The target is a DUF3168 domain-containing protein.

Target sequence: MTDLIKYVDKFLKDIFEPYEADVYYQEADKEVIKLPYVVYDSQSDAISRVREDFVFTVHIWGHEADILIRDEASQKIKDYIKDGTLKTQCVPMTIAVDFIGRSDVPVEDQQIRVKEVRFRVRYYDM

Starting binder sequence: QSIQELFQKLLDAEVEDLAPVAVKFLKENGISEEDPEYKKIVKFVRAVYAEKNGIDYDDVSDEEIEQRLRDELEKYQ

Computed backbone of the complex, before any changes:
């Protein structure tokens, strides 16, 4: 469990490093926050005695003018999940990774845009 | 060939192909019943078999899976 969060944290930080976007687990640091930034969290369900599913929700916060960054980064997340990059980074854990989807999240400030990306990590502990 | 790649192949396979996929991996990598990896492969097949049949992991034994793998291996003799 703790190792999975560490791997996902690194996975996201590597993707967002070229955009100079800070990546935060659960909540951003309000005193130094700057756009663009990323906040992610996870929720898990025990599917069986040997399987736990973690759904990761990633929010990419940016200025409206930077729509290309959000679109590119969200596509990188999808591509690296589908090509097995995250799974390879998590060896020796036994996991399967499924892309769930992405959507725009409405916010009150019209100059701010938030893109949500969700994926599932099926974790097996046999 | 990594064991995690085998797990993905098992997830992608039909239930009737689980034993063939696992046995092919065992033969290609020279894995015998004495190897520690053999027990891991049995548990991988067990987990995927249970999921594809919609039954509990605990309702399928390692021994049942081992027998299915042995039965499949006999086809190569």
């Amino acid at each position: 469990m703790t190792d999975l969060i560490k791997y996902v944290d690194k996975f996201l930080k590597d993707i967002f490093e070229p955009y100079e976007a800070d990546v935060y687990y659960q909540e951003a640091d309000k005193e130094v926050i700057k756009l663009p930034y990323v906040v992610y969290d996870s929720q898990s369900d025990a599917i069986s005695r040997v399987r736990e599913d973690f759904v990761f929700t990633v929010h990419i916060w940016g200025h409206e003018a930077d729509i290309l960054i959000r679109d590119e980064a969200s596509q990188k997340i999808k591509d690296y999940i589908k090509d097995g990059t995250l799974k390879t980074q998590c060896v020796p854990m036994t996991i399967a990774v499924d892309f769930i989807g992405r959507s725009d999240v409405p916010v009150e400030d019209q100059q701010i845009r938030v893109k949500e990306v969700r994926f599932r990590v099926r974790y097996y502990d046999m | 060939q990594s064991i995690q790649e085998l797990f993905q192949k098992l997830l992608d396979a039909e239930v009737e192909d689980l034993a063939p996929v696992a046995v092919k991996f065992l033969k290609e990598n020279g894995i015998s019943e004495e190897d520690p990896e053999y027990k891991k492969i049995v548990k991988f097949v067990r987990a995927v078999y249970a999921e594809k049949n919609g039954i509990d992991y605990d309702d399928v034994s390692d021994e049942e899976i081992e027998q299915r793998l042995r039965d499949e291996l006999e086809k190569y003799q």

All structures and binding effects here are computed rather than measured, and the predictions may be mistaken.

One would expect the K43R, E51A candidate to bind much more weakly than the starting design, which is our baseline. Both positions lie in the binder's third helix. K43 rests against the target's M126, while E51 forms a salt bridge with the target's R51 and both touches and hydrogen-bonds to its Y124. Alanine can make neither polar bond, a plausible cause of the loss, though K43R may contribute. The candidate cannot be placed reliably on the target, so its new contacts are unknown.

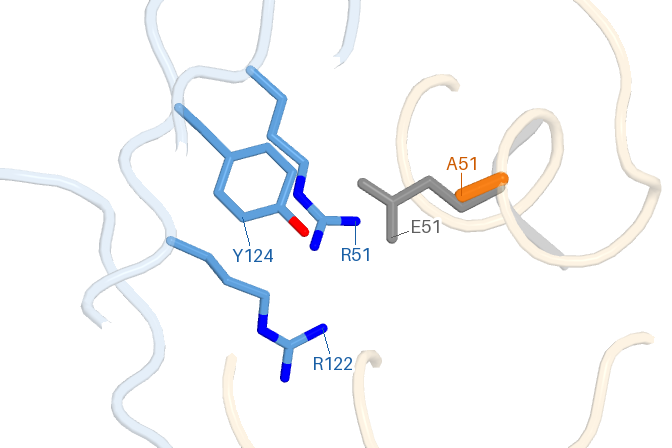
E51A is overlaid on the baseline's pose near target R51, R122 and Y124, with the old side chain gray, the new one orange and target residues blue. The close-ups each come from a single predicted structure, whose polar contacts are dashed; the discussion ignores those that don't recur across predictions.

With E51R and Y57P in place, the binder is predicted to fall far short of the baseline. The first replacement brings a positive charge up to the target's R51, so attraction could turn into repulsion. The second swaps a loop tyrosine that lies against target V50 and M126 for a small, rigid proline. Either could explain why no dependable complex emerges.

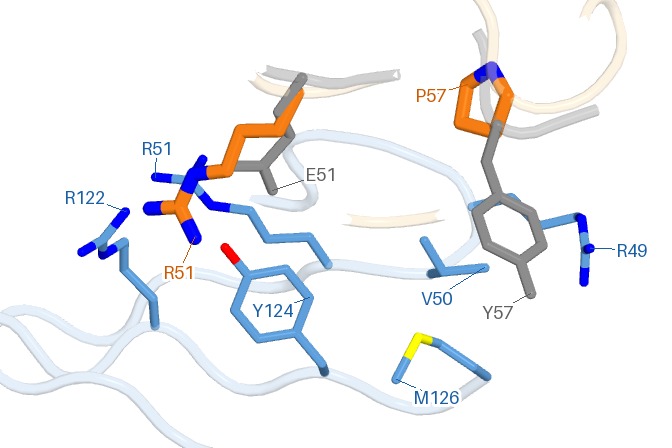
E51R and Y57P are overlaid on the baseline's pose beside target R49, V50, R51, Y124 and M126.

For Q8E with D58E, predicted affinity is severely compromised, and the binding position becomes uncertain. Q8, in the binder's first helix, hydrogen-bonds to target K87, and the loop residue D58 forms a salt bridge with target R49. On charge alone both glutamates look reasonable. However, Q8E gives up a hydrogen-bond donor and D58E lengthens the side chain, so geometry may matter as much as charge.

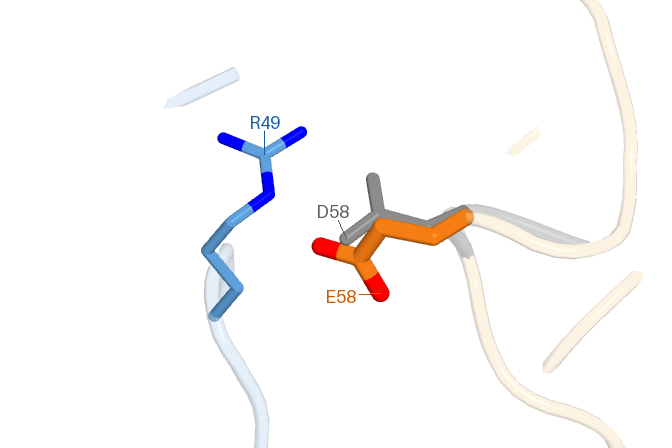
D58E is overlaid on the baseline's pose next to target R49.

Modelled with the target, the Q4M, L11E candidate seems a far weaker binder. Both original residues belong to the first helix and only graze the target, Q4 near K87 and the stretch from V91 to I95, and L11 near A96, R122 and Y124. Such light contacts do not explain the loss of a credible binding position. Perhaps methionine lacks a useful polar group, or glutamate disturbs a place that suits a nonpolar residue.

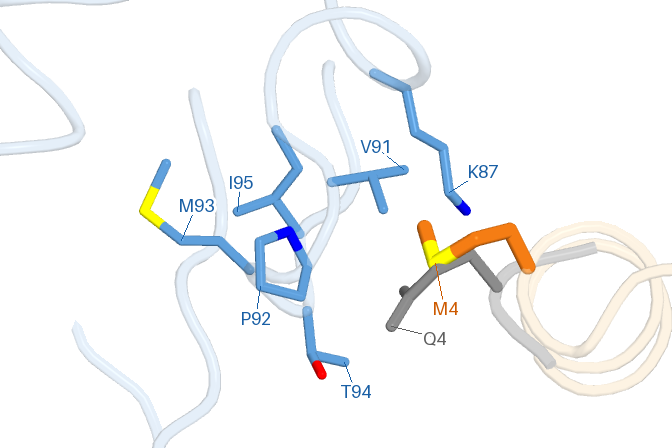
Q4M is overlaid on the baseline's pose alongside target K87 and V91 through I95.

The pair Q8N and L11V is predicted to be unfavorable for binding. The binder's N8 still touches target K87 but loses the hydrogen bond that glutamine makes, probably because it is a carbon shorter. V11 settles against target A96, which leucine only brushes. The lost bond may outweigh that gain, although valine is also a poorer helix former.

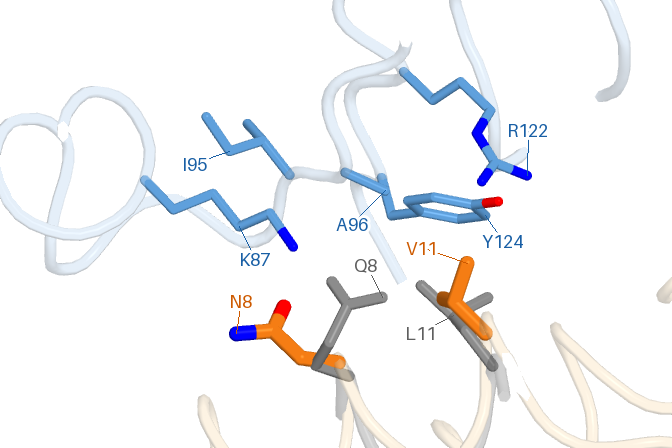
Q8N and L11V are shown with target K87, I95, A96, R122 and Y124.

Combining F44L with E51N should bind the target much less tightly than the baseline does, according to the prediction, which finds no trustworthy arrangement for the pair of proteins. F44, in the third helix, covers target T94 and M126, and leucine offers a smaller, branched surface in its place. Asparagine at binder position 51 stays polar, but it is shorter than glutamate and has no charge to pair with the target's R51.

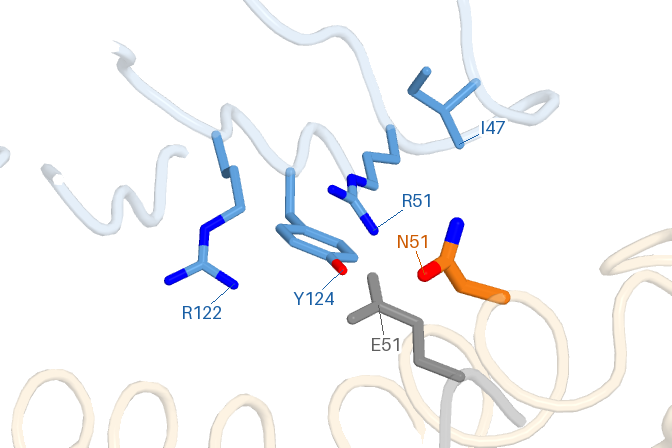
E51N is shown near target I47, R51, R122 and Y124.

With F7H alone, the binder appears in the model to underperform the baseline. F7, in the first helix, lies against target T94 and Y124, whereas histidine keeps only T94. Elsewhere, binder Q4 gains contact with target K87 and binder F44 with target Y124, without making up the difference. This single replacement suggests that a smaller, more polar ring suits the surface less well than a hydrophobic side chain.

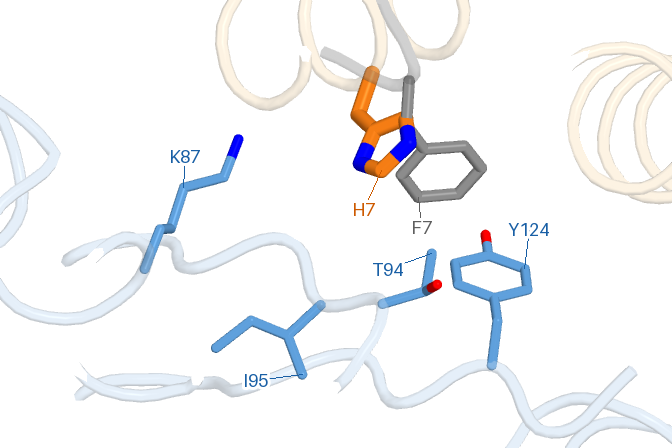
F7H is shown with target K87, T94, I95 and Y124.

The expected affinity of the Q8W, E51V candidate is sharply reduced. Tryptophan puts a bulky ring where binder Q8 hydrogen-bonds to target K87, and valine removes the charge and hydrogen bonding that binder E51 offers to target R51 and Y124. Polar anchors on two helices change together, and with the complex left unresolved, their effects cannot be separated.

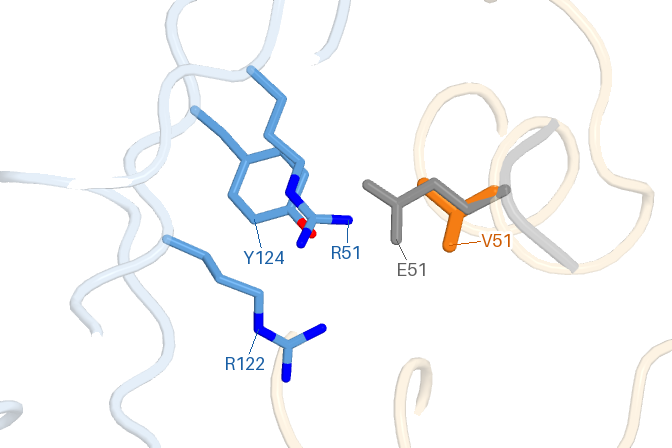
E51V is overlaid on the baseline's pose near target R51, R122 and Y124.

In its modelled complex, the L11A, F44M candidate looks like a stronger binder. Where L11 only skims the target, A11 hydrogen-bonds through its backbone to target R122. M44 keeps the contact with target T94, though in this model it loses M126. Binder Q4 and Q8 now lean on target K87, and Q8 also reaches A96. Trimming bulk may let the first helix sit closer, but neither replacement can be credited alone. This candidate becomes the baseline.

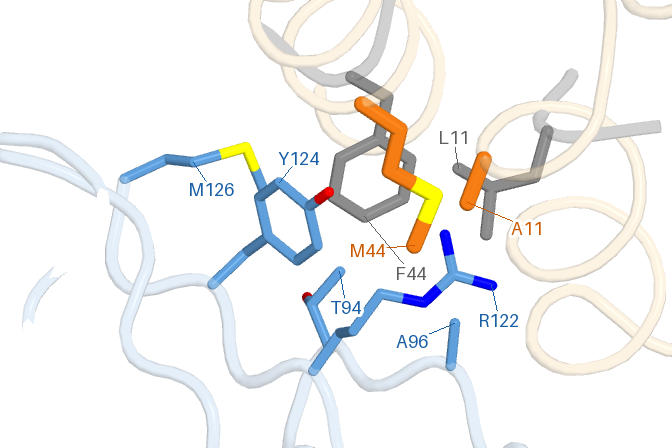
F44M and L11A are shown with target T94, A96, R122, Y124 and M126.

F7Y together with E51I is computed to be strongly unfavorable for binding, leaving no convincing docked structure. In the new baseline, binder F7 contacts target T94, I95, A96 and Y124, and tyrosine adds a hydroxyl that needs both room and a partner there. Isoleucine, meanwhile, cannot reproduce the bonds from binder E51 to target R51 and Y124.

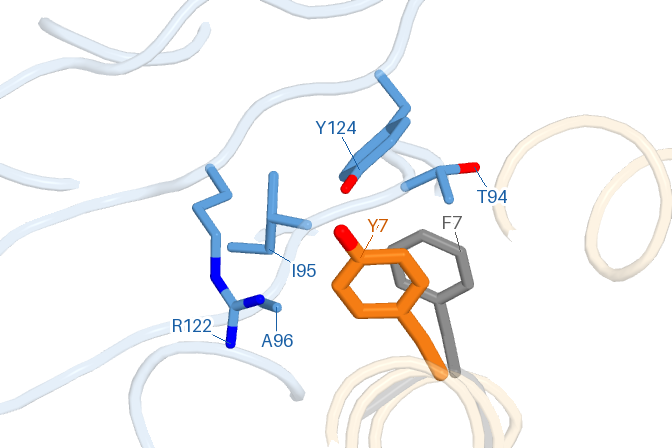
F7Y is overlaid on the baseline's pose among target T94, I95, A96, R122 and Y124.

One would predict the K43M, D58S candidate to hold the target far more weakly than the baseline. Methionine could in principle touch target M126 as the carbon chain of K43 does, though it drops the charge. Serine cannot keep the salt bridge between binder D58 and target R49. That is the more obvious chemical loss, but the modelled placement is too uncertain to confirm it.

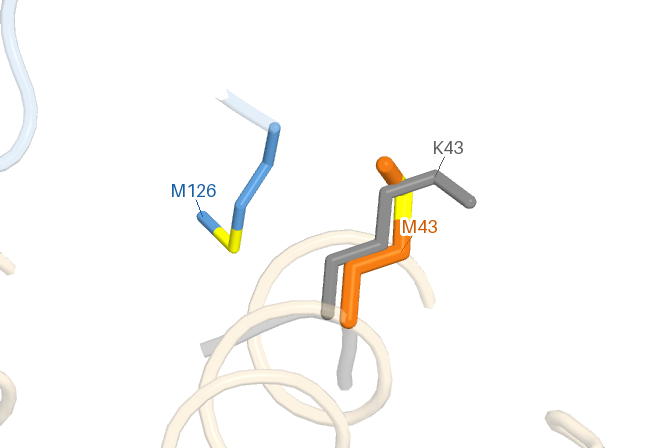
K43M is shown beside target M126.

Carrying F7M and V21A, the binder is predicted to outbind the baseline. M7 retains target T94 and Y124 while giving up I95 and A96, so the contacts alone do not explain the gain. A flexible hydrophobic chain may fit more comfortably than a rigid ring. Position 21, in the binder's second helix, has no lasting contact with the target before or after, so any effect there is probably indirect. Both replacements enter the baseline.

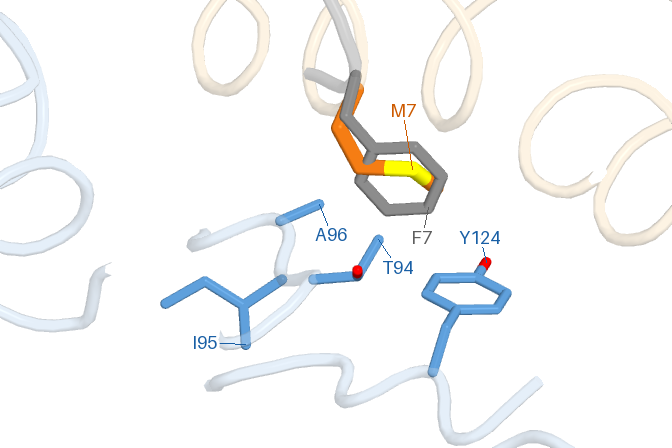
F7M is shown with target T94, I95, A96 and Y124.

With Q4N as the only replacement, predicted affinity is improved. Binder Q4 rests against target K87 and V91, whereas N4 hydrogen-bonds to the target backbone at K87, M93 and I95 and nestles against K87 and I95. The shorter side chain seems to hold its amide at just the distance those backbone groups need. Binder S2 also gains a hydrogen bond to target T88, and binder M7 reaches I95, although the bond from binder A11 to target R122 disappears. Q4N is carried forward.

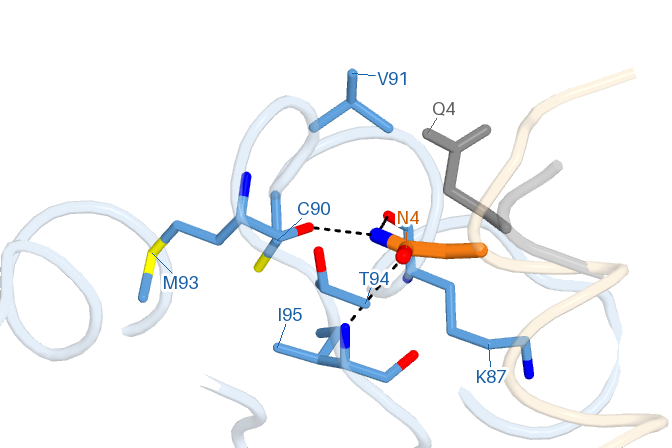
Q4N is shown with target K87, C90, V91, M93, T94 and I95.

The M7Y, D12Y candidate, modelled on the target, is seemingly a much weaker binder. Y7 keeps target T94 but loses I95 and Y124. In the first helix, D12 forms a salt bridge with target R122 while sitting near the like-charged D98. Y12 trades this for hydrogen bonds to both, plus contact with A96. Binder A11 regains its bond to target R122 and binder M44 reaches Y124, but S2 lets go of target T88 and N4 loses the M93 backbone. The large rings may shift the helix, making new contacts at the expense of more valuable ones.

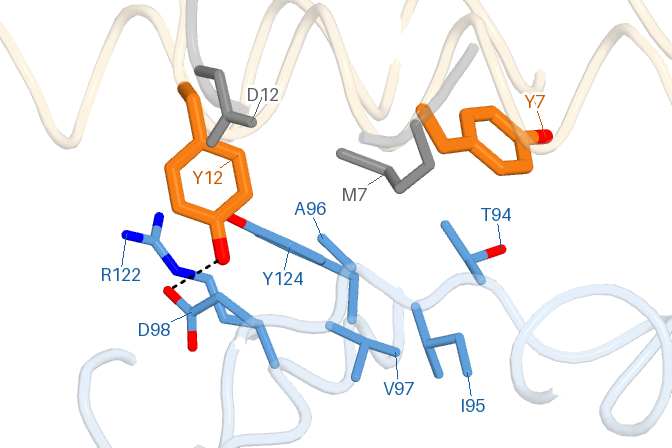
D12Y and M7Y are shown with target T94 through D98, R122 and Y124.

K40E with A47E is predicted to be very unfavorable for binding, and the binder no longer finds a well-defined position. Both lie in the third helix. K40 hydrogen-bonds to target T94 and the backbone of P92, acting as a donor, which a charged glutamate cannot do. A47 tucks against target Y124 and M126, where a larger, charged side chain would probably be crowded and poorly solvated.

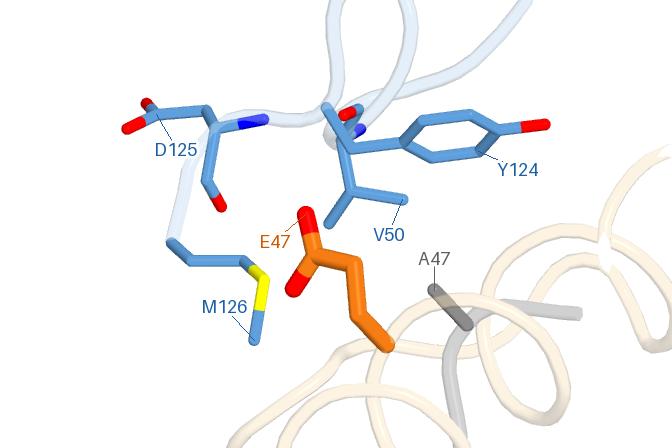
A47E is shown with target V50, Y124, D125 and M126.

One would expect the M7F, E74K candidate to bind more weakly than the baseline. Restoring phenylalanine keeps target T94, I95 and Y124, adds A96, and brings back the bond from binder A11 to target R122. However, binder S2 loses target T88, and binder N4 loses its bond to the I95 backbone. As with tyrosine, a ring at position 7 may unsettle the start of the helix. Position 74, in the binder's fourth helix, makes no steady contact either way, but its charge reversal could still contribute.

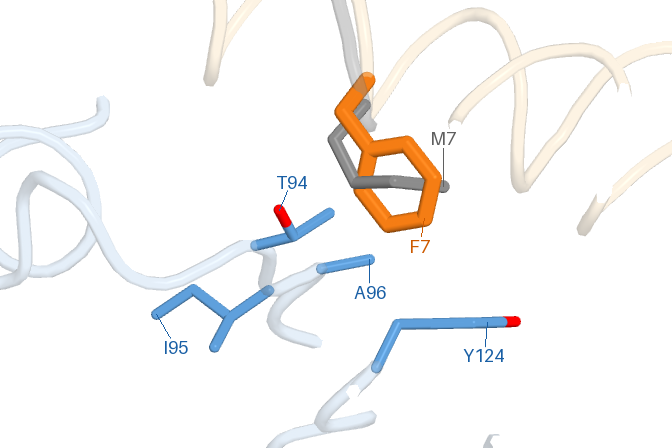
M7F is shown with target T94, I95, A96 and Y124.

With K43L and E51A in place, the binder is expected to fall well below the baseline. Leucine might preserve some contact with target M126, but alanine again removes the bonds to target R51 and Y124, and no reliable complex is obtained. Every candidate that replaces binder E51 fares this way, which suggests an important anchor, even though each carries a second replacement.

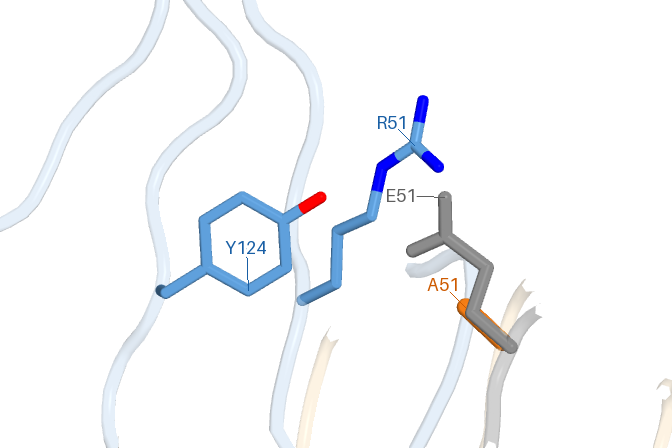
E51A is overlaid on the baseline's pose near target R51 and Y124.

The best design overall carries Q4N, F7M, L11A, V21A and F44M. It is predicted to bind far better than the starting design, and its interface is modelled with confidence.

Final binder sequence: QSINELMQKLADAEVEDLAPAAVKFLKENGISEEDPEYKKIVKMVRAVYAEKNGIDYDDVSDEEIEQRLRDELEKYQ

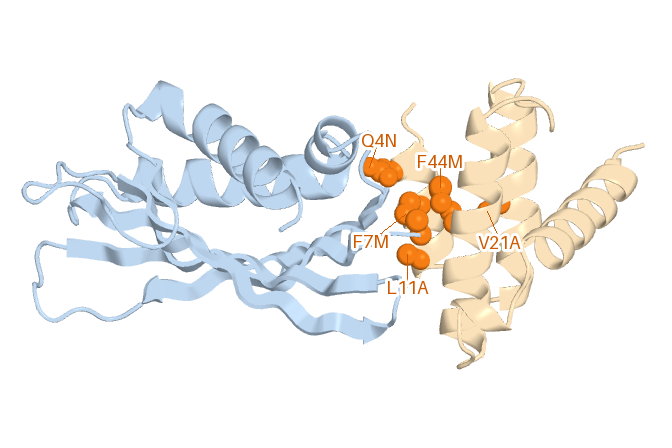
The final complex shows the target in pale blue and the binder in pale orange, with side chains that differ from the start as orange spheres.

For this target, the predictions favor a first helix that fits closely with modest side chains. The clearest preference is a short amide at binder position 4, where N4 bonds to the target backbone at K87, M93 and I95. Beside it, S2 bonds to target T88, and the longer amide of Q8 reaches target K87 and the V97 backbone. Position 7 appears to want a flexible hydrophobic residue over target T94, I95 and Y124. A small residue at position 11 and an acidic D12 facing target R122 complete this side, though neither is tested alone.

On the third helix and the following loop, the predictions favor nonpolar contact flanked by charged anchors. The binder's M44, small A47, Y57 and the carbon chain of K43 together cover target V50, T94, Y124 and M126. Binder K40 donates hydrogen bonds to target P92 and T94, while acidic E51 and D58 pair with target R51 and R49 respectively.

The modelled results argue against removing those acidic anchors, placing polar rings at binder position 7, or introducing negative charge at positions 40 and 47, with the caution that most of this evidence comes from paired replacements. Extra contacts are not enough to improve predicted binding, especially when they come with the loss of the hydrogen bonds at the start of the first helix.